User: The target is gluconokinase from Pseudomonadota.

Target sequence: MIMGVAGCGKSTIGAALSAATGLHYRDGDDLHPEENVRKMSSGIPLNDEDRAPWLALVGQELAHAEDGYMVGCSALKRKYRDQIRTAAREEIAFLHLSGARAVITERMSERTRHFMPTSLIDSQFAALEPLDVDEQGTVIDINQPIEAIVDTLSAYIKGHGS

Starting binder sequence: SISLPKFLVQLLHEELGMTPEDIRRYASIIFDMLIMLQEKEEAAESMSEEERERVLEQLRRDAEQFVQFMRSEMERERRQ

This is the structural model for those sequences.
């Protein structure tokens, strides 16, 4: 499972890691339940309770993949990661793409002239709970070449399977 | 008056014309923005009326900035 704050590079790293390992990568956004999409489309506000059905679908997607499978999802809080694990009913390794606010902000500014509001960036980092020592996974610094990130994570996946 | 989450959703629909497929493609960041707006609006209820209005005005500007950010992201992806 590839995790991190918005803008950390989950999709870019997921695609590169998929090419390097042969494992499928799926964007967790594709797994949002139709009910959440309808609420967002209809002007009905969502809340944190609406997140639970989505996290369950992420976990179920991982459970159906017998060859090892990668899903990209921010999964910022321990309780979100626990919900994914419960739905998967097996051990899930979390690969945290970690970067300082400044690194992530600079990367986003290179992509577009309009920036994400600072309040949203602050909210992302405020919600982030680093992987606990009892959680299966690893942390990788995004402030290095993509090849180094992919090499490190590929070796980790080979040793642990997820 | 209109809640901040509903304000954002109206902007996404009216200014960006987002379809359900557009919303799904960007679902996580839209979700996080909506939750953040809701949580900050609720937290402002304990503030003085003057401070609350100042906070809500800033959050409306943040919602507008988010919409412009989304517009740029959608345009960039269409070019690719």
């Amino acid at each position: 499972m590839i995790m991190g704050v918005a803008g950390c590079g989950k999709s870019t790293i997921g695609a590169a890691l998929s090419a390097a390992t042969g494992l499928h990568y799926r964007d967790g956004d594709d797994l949002h339940p139709e009910e959440n999409v309808r609420k967002m489309s209809s002007g009905i506000p969502l809340n944190d309770e609406d997140r639970a059905p989505w996290l369950a679908l992420v976990g179920q997607e991982l459970a159906h993949a017998e060859d090892g499978y990668m899903v990209g999802c921010s999964a910022l809080k321990r309780k979100y990661r626990d919900q994914i694990r419960t739905a998967a009913r097996e051990e899930i390794a979390f690969l945290h793409l970690s970067g300082a606010r400044a690194v992530i902000t600079e990367r986003m500014s290179e992509r577009t002239r309009h920036f994400m509001p600072t309040s949203l960036i602050d909210s992302q980092f405020a919600a982030l709970e680093p992987l606990d020592v009892d959680e299966q996974g690893t942390v990788i610094d995004i402030n290095q070449p993509i090849e180094a990130i992919v090499d490190t994570l590929s070796a980790y996946i080979k040793g642990h399977g997820s | 008056s209109i809640s901040l989450p509903k304000f954002l959703v109206q902007l996404l629909h009216e200014e960006l014309g987002m379809t359900p497929e557009d919303i799904r493609r960007y679902a996580s960041i839209i979700f996080d923005m909506l939750i953040m707006l809701q949580e900050k609006e609720e937290a402002a209820e304990s503030m003085s009326e003057e401070e609350r209005e100042r906070v809500l005005e800033q959050l409306r500007r943040d919602a507008e900035q988010f919409v412009q950010f989304m517009r740029s992201e959608m345009e960039r992806e269409r070019r690719q």

Advisor: All structures and outcomes here are computed, with no experiment to confirm them.

User: In the first round, do Lys6Trp and Met36Tyr undermine what the starting binder does well?

Advisor: Yes, predicted binding weakens. Binder position 6, in the first helix, trades target Pro45 for Ser42. Tyr36, in the second helix, hydrogen-bonds to target Ser119 but loses methionine's contact with Ser123. The bulky rings may fit poorly, though neither can be blamed alone. Both are dropped.

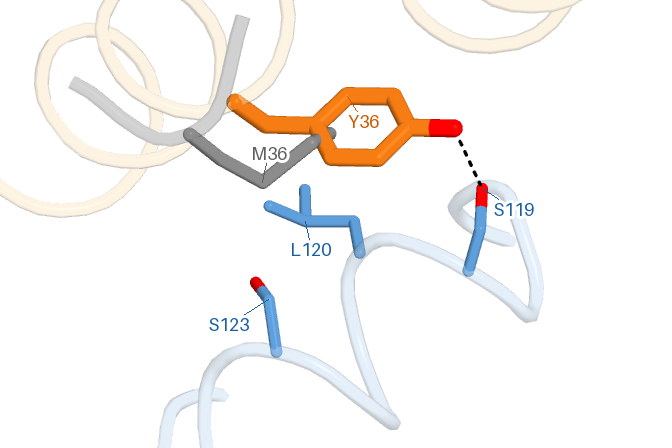
Met36Tyr beside target Ser119, Leu120 and Ser123, with the old side chain gray, the new one orange and target residues blue. The close-ups each come from a single predicted structure, whose polar contacts are dashed; the text counts only contacts that most of the models share.

User: Describe how a variant with Leu34Met and Ser72Gly binds compared with the start.

Advisor: It is predicted to bind more tightly. Leu34 touches only target Met40, while the longer, flexible methionine also reaches Gly43, Ile44 and Pro45. In the binder's third helix, Gly72 gives up serine's hydrogen bond to target Thr112. Broader packing at 34 may explain the gain, but the edits are not tested separately. Both carry forward into the best design so far.

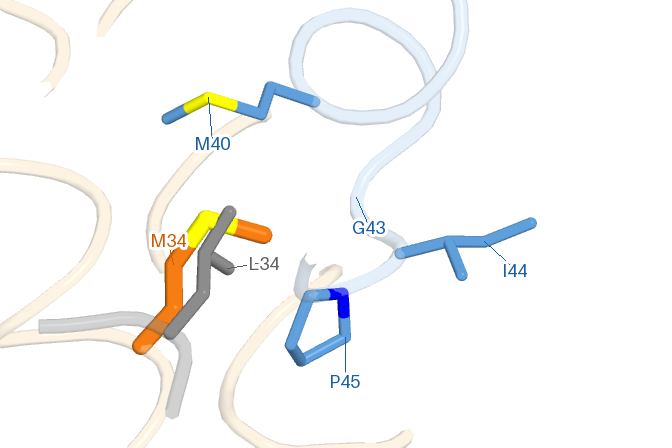
Leu34Met with target Met40, Gly43, Ile44 and Pro45.

User: Do Pro5Tyr and Lys40Tyr weaken binding?

Advisor: Yes, severely, in the prediction. Binder Pro5 rests against target Pro45, and binder Lys40 only grazes target Ser119. The variant cannot be placed on the target with confidence, so there are no new contacts to explain the loss. Neither edit stays.

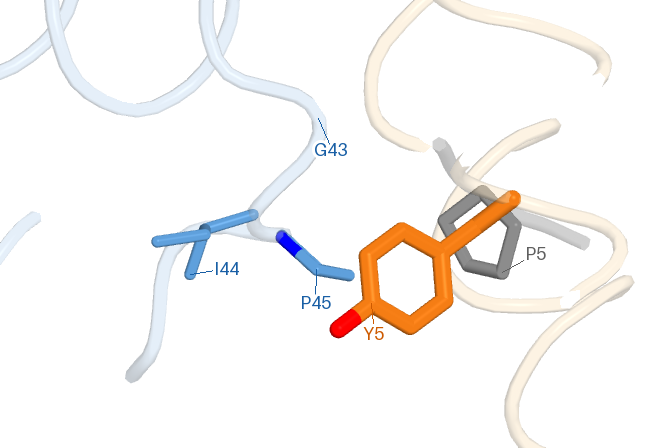
Pro5Tyr, overlaid on the earlier design's pose, near target Gly43, Ile44 and Pro45.

User: How would Arg76Tyr change engagement with the target?

Advisor: It strengthens predicted engagement. Arg76, in the binder's third helix, puts a positive charge beside the target's positive Arg111. Tyrosine keeps that contact and probably relieves the repulsion, and aromatic rings generally sit well against arginine. It joins the best design so far.

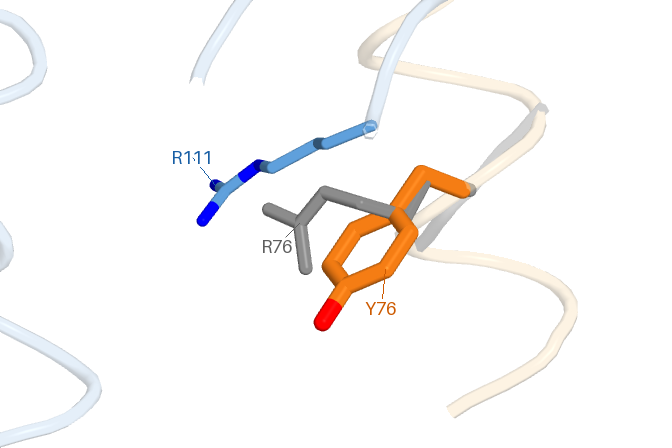
Arg76Tyr next to target Arg111.

User: Ala27Ile with Met33Leu: keep or toss?

Advisor: Toss; predicted binding falls sharply. Binder Ala27 lies against target Asp29 and Met40, with a backbone hydrogen bond to Asp29. Isoleucine loses that bond and Met40, while picking up His32, Asn36 and Val37. Binder position 33 touches target Leu120 either way. Crowding at 27 is plausible, but Leu33 may contribute.

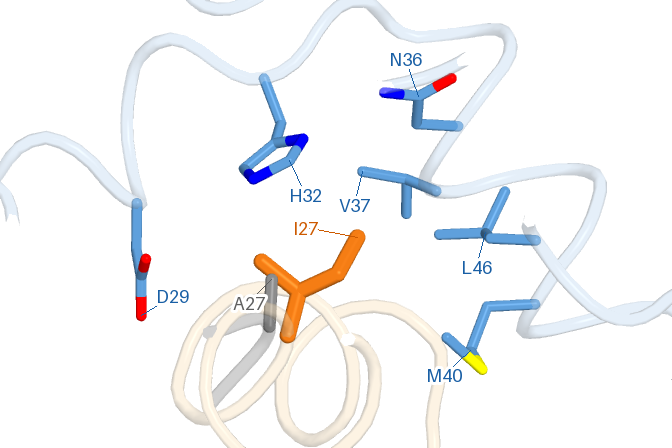
Ala27Ile among target Asp29, His32, Asn36, Val37, Met40 and Leu46.

User: Does binding get worse or better with Ser28Lys and Met34Val?

Advisor: Much worse, the prediction says, so both are discarded. Binder Ser28 hydrogen-bonds to target Asp29 through both side chain and backbone. Lysine keeps only the backbone bond and approaches the target's Lys10, another positive residue. The short Val34 reaches only target Pro45, giving up Met40, Gly43 and Ile44. Either edit could be costly.

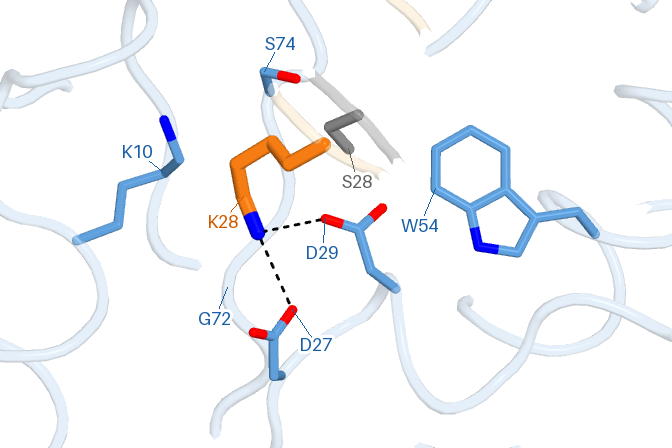
Ser28Lys with target Lys10, Asp27, Asp29, Trp54, Gly72 and Ser74.

User: Does Phe69His undermine the best design so far?

Advisor: Yes, it greatly weakens modelled binding. Phe69, in the binder's third helix, nestles among target Met108, Thr112, His114, Phe115 and Met116. Histidine gains a hydrogen bond to the His114 backbone but loses Phe115. This largely hydrophobic patch seems to prefer the larger, nonpolar ring, so Phe69 stays.

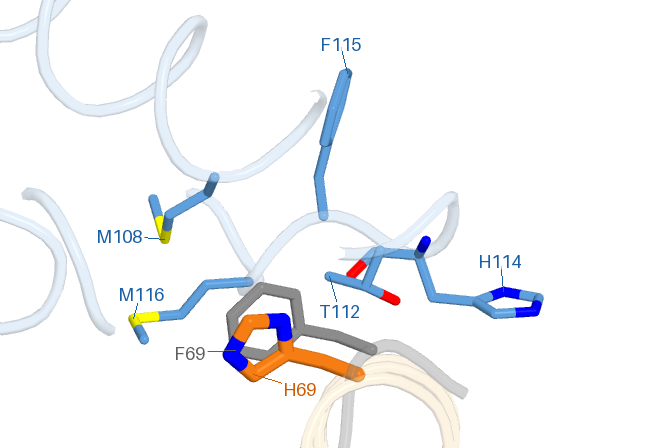
Phe69His amid target Met108, Thr112, His114, Phe115 and Met116.

User: How does the Gln68Gly variant compare with the best design so far?

Advisor: It is expected to bind about as well. Binder Gln68 leans on target His114, while glycine makes a backbone hydrogen bond to that residue instead. The side chain may add little, or the new bond may compensate. The edit is not adopted.

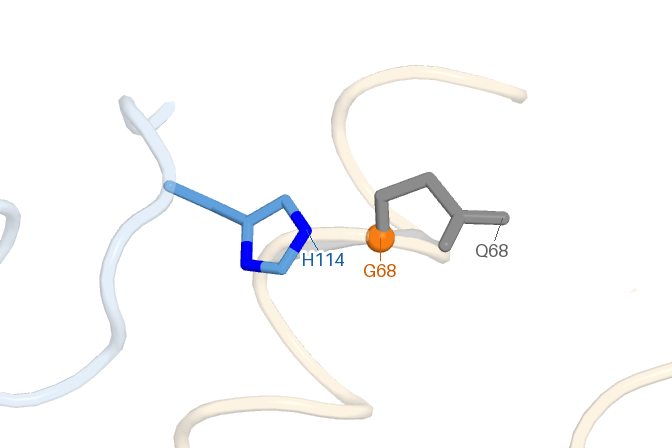
Gln68Gly beside target His114.

User: Do Lys6Gln and Tyr76Arg weaken binding?

Advisor: Yes, by a large predicted margin. Binder position 6 touches target Gly43 with either residue, while Arg76 again brings a positive charge close to target Arg111. Renewed repulsion fits the earlier round that changed 76 alone, though Gln6 may add to the loss. Lys6 and Tyr76 remain.

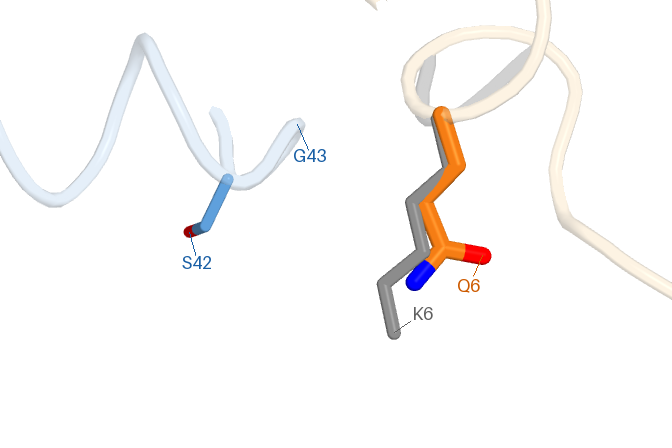
Lys6Gln near target Ser42 and Gly43.

User: What would Asp32Met do to engagement?

Advisor: It leaves predicted engagement about unchanged. Aspartate and methionine both lie against target Gln124, which suggests the binder does not depend on a negative charge here. With no gain, Asp32 stays.

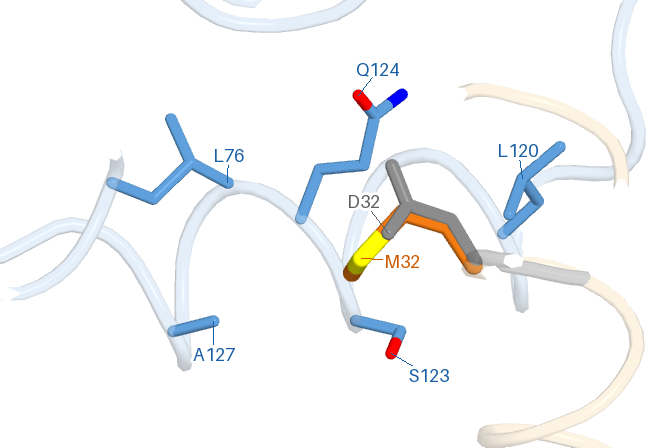
Asp32Met with target Leu76, Leu120, Ser123, Gln124 and Ala127.

User: Keep or toss Val9His with Ile29Val?

Advisor: Toss; modelled binding worsens. Like valine, binder His9 touches target Ser41 and Gly43, and it adds Ser42 and a hydrogen bond to the Ser41 backbone. Binder Ile29 sits against target Ala6 and Leu120, which the shorter valine hardly reaches. Lost hydrophobic packing may outweigh the new bond, although His9 could itself be harmful.

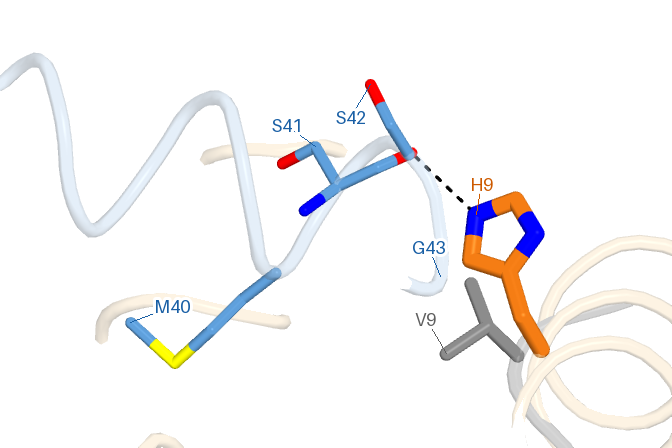
Val9His alongside target Met40, Ser41, Ser42 and Gly43.

User: Is binding better or worse with Phe66Leu?

Advisor: Worse, as computed. Phe66, in the binder's third helix, covers target Pro117 and Leu120, whereas leucine keeps only Pro117. The ring's reach appears useful for spanning the two nonpolar residues, so Phe66 is retained.

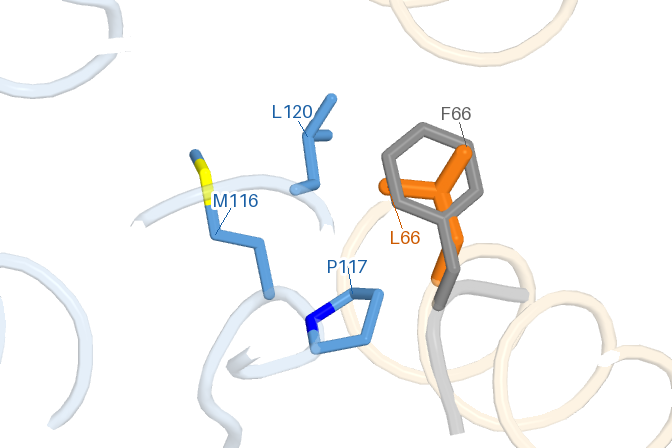
Phe66Leu with target Met116, Pro117 and Leu120.

User: Does Phe69Gln undermine the best design so far?

Advisor: Yes, predicted binding drops steeply. Glutamine keeps target His114 and Phe115 but loses phenylalanine's contacts with Met108, Thr112 and Met116. As with histidine, a more polar side chain seems a poor match for this patch. Phe69 stays.

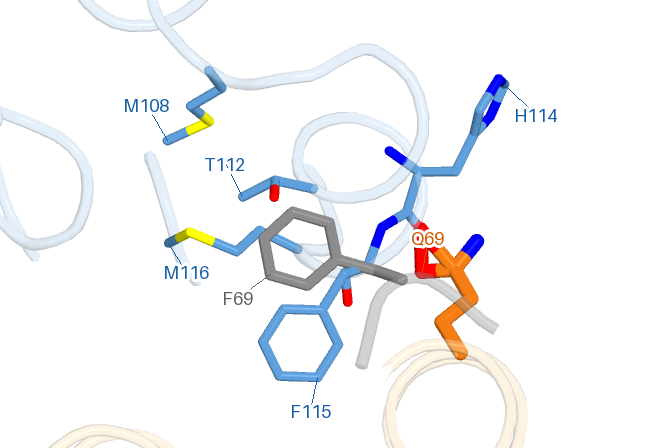
Phe69Gln among target Met108, Thr112, His114, Phe115 and Met116.

User: Describe how a variant with Pro5Asp and Met36Leu binds.

Advisor: Far more weakly than the best design so far, by prediction. Binder Asp5 only brushes target Pro45, where proline offers a nonpolar ring. Binder Leu36 keeps target Ser119 but trades Ser123 for Leu120. Binder Met34 also loses target Ile44 and Pro45, so the hold on that loop may loosen. The edits' shares cannot be separated, and both are dropped.

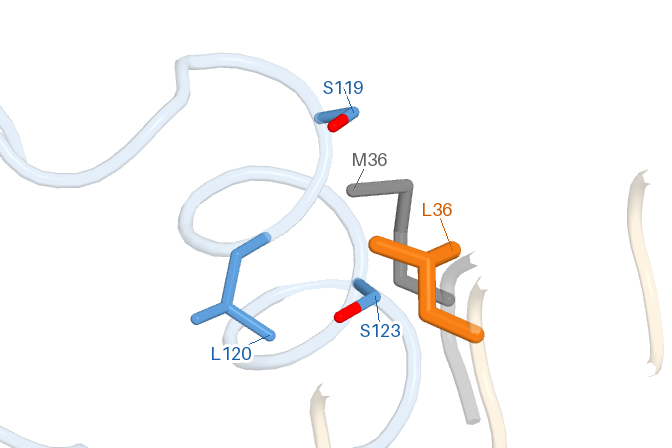
Met36Leu near target Ser119, Leu120 and Ser123.

User: Does Phe31Asn weaken binding?

Advisor: No, it strengthens predicted binding. Phe31, in the binder's second helix, contacts target Leu46 and Arg51. Asparagine gives up Arg51, keeps Leu46, adds Met40 and hydrogen-bonds to the Leu46 backbone. A small amide that can pair with the backbone seems to suit this spot better than a large ring. It enters the best design so far.

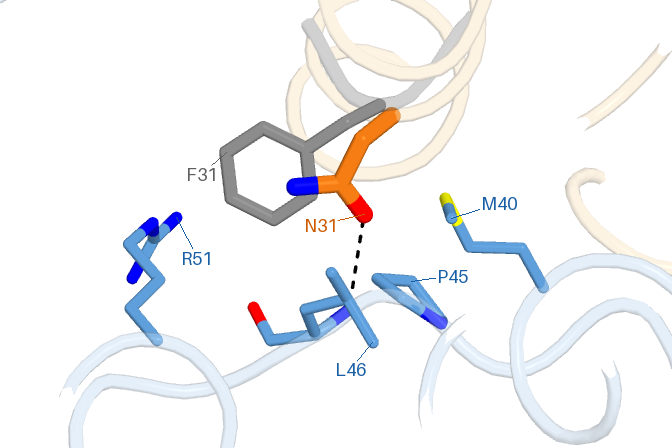
Phe31Asn with target Met40, Pro45, Leu46 and Arg51.

User: How would Ala27Ile and Ser28Leu change engagement?

Advisor: They weaken it greatly in the prediction. Binder Ile27 keeps touching target Asp29 and Met40 and adds His32, but loses its backbone hydrogen bond to Asp29. Binder Leu28 loses both of serine's bonds to Asp29 and touches target Ser74 instead. Together, the larger nonpolar residues probably disrupt this polar anchor. Neither is kept.

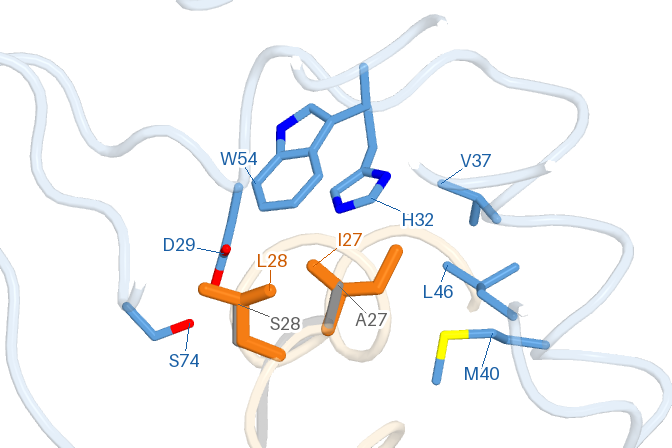
Ala27Ile and Ser28Leu with target Asp29, His32, Val37, Met40, Leu46, Trp54 and Ser74.

User: Which design is best overall?

Advisor: The one carrying Phe31Asn, Leu34Met, Ser72Gly and Arg76Tyr. It is predicted to bind far better than the start, with a confidently modelled interface.

Final binder sequence: SISLPKFLVQLLHEELGMTPEDIRRYASIINDMMIMLQEKEEAAESMSEEERERVLEQLRRDAEQFVQFMRGEMEYERRQ

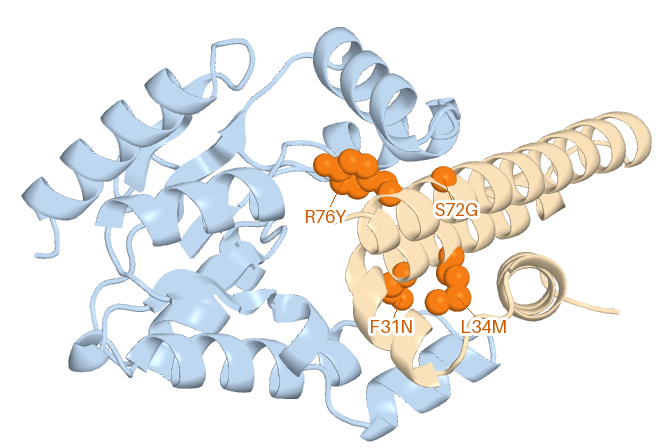
The whole final complex, with the target pale blue, the binder pale orange and side chains that differ from the start as orange spheres.

User: What does this target want from a binder?

Advisor: The predictions favor large nonpolar rings on the binder's third helix: Phe69 in the patch around target Met108, Phe115 and Met116, and Phe66 over Pro117 and Leu120. They also favor a neutral tyrosine at binder position 76 beside target Arg111, and asparagine at 31 to hydrogen-bond with the target's Leu46 backbone.

Less certainly, since the evidence comes from paired edits, they favor small residues at binder positions 27 and 28 bonding to target Asp29, a long Met34 spanning target Met40 to Pro45, and keeping the binder's Pro5, Ile29 and Met36. Positions 32 and 68 each tolerate the one replacement tried.

They argue against polar residues at binder position 69, shrinking 66, bulk at 27 and 28, and a positive charge facing target Arg111. An added hydrogen bond is no guarantee of better predicted binding when hydrophobic packing is lost with it.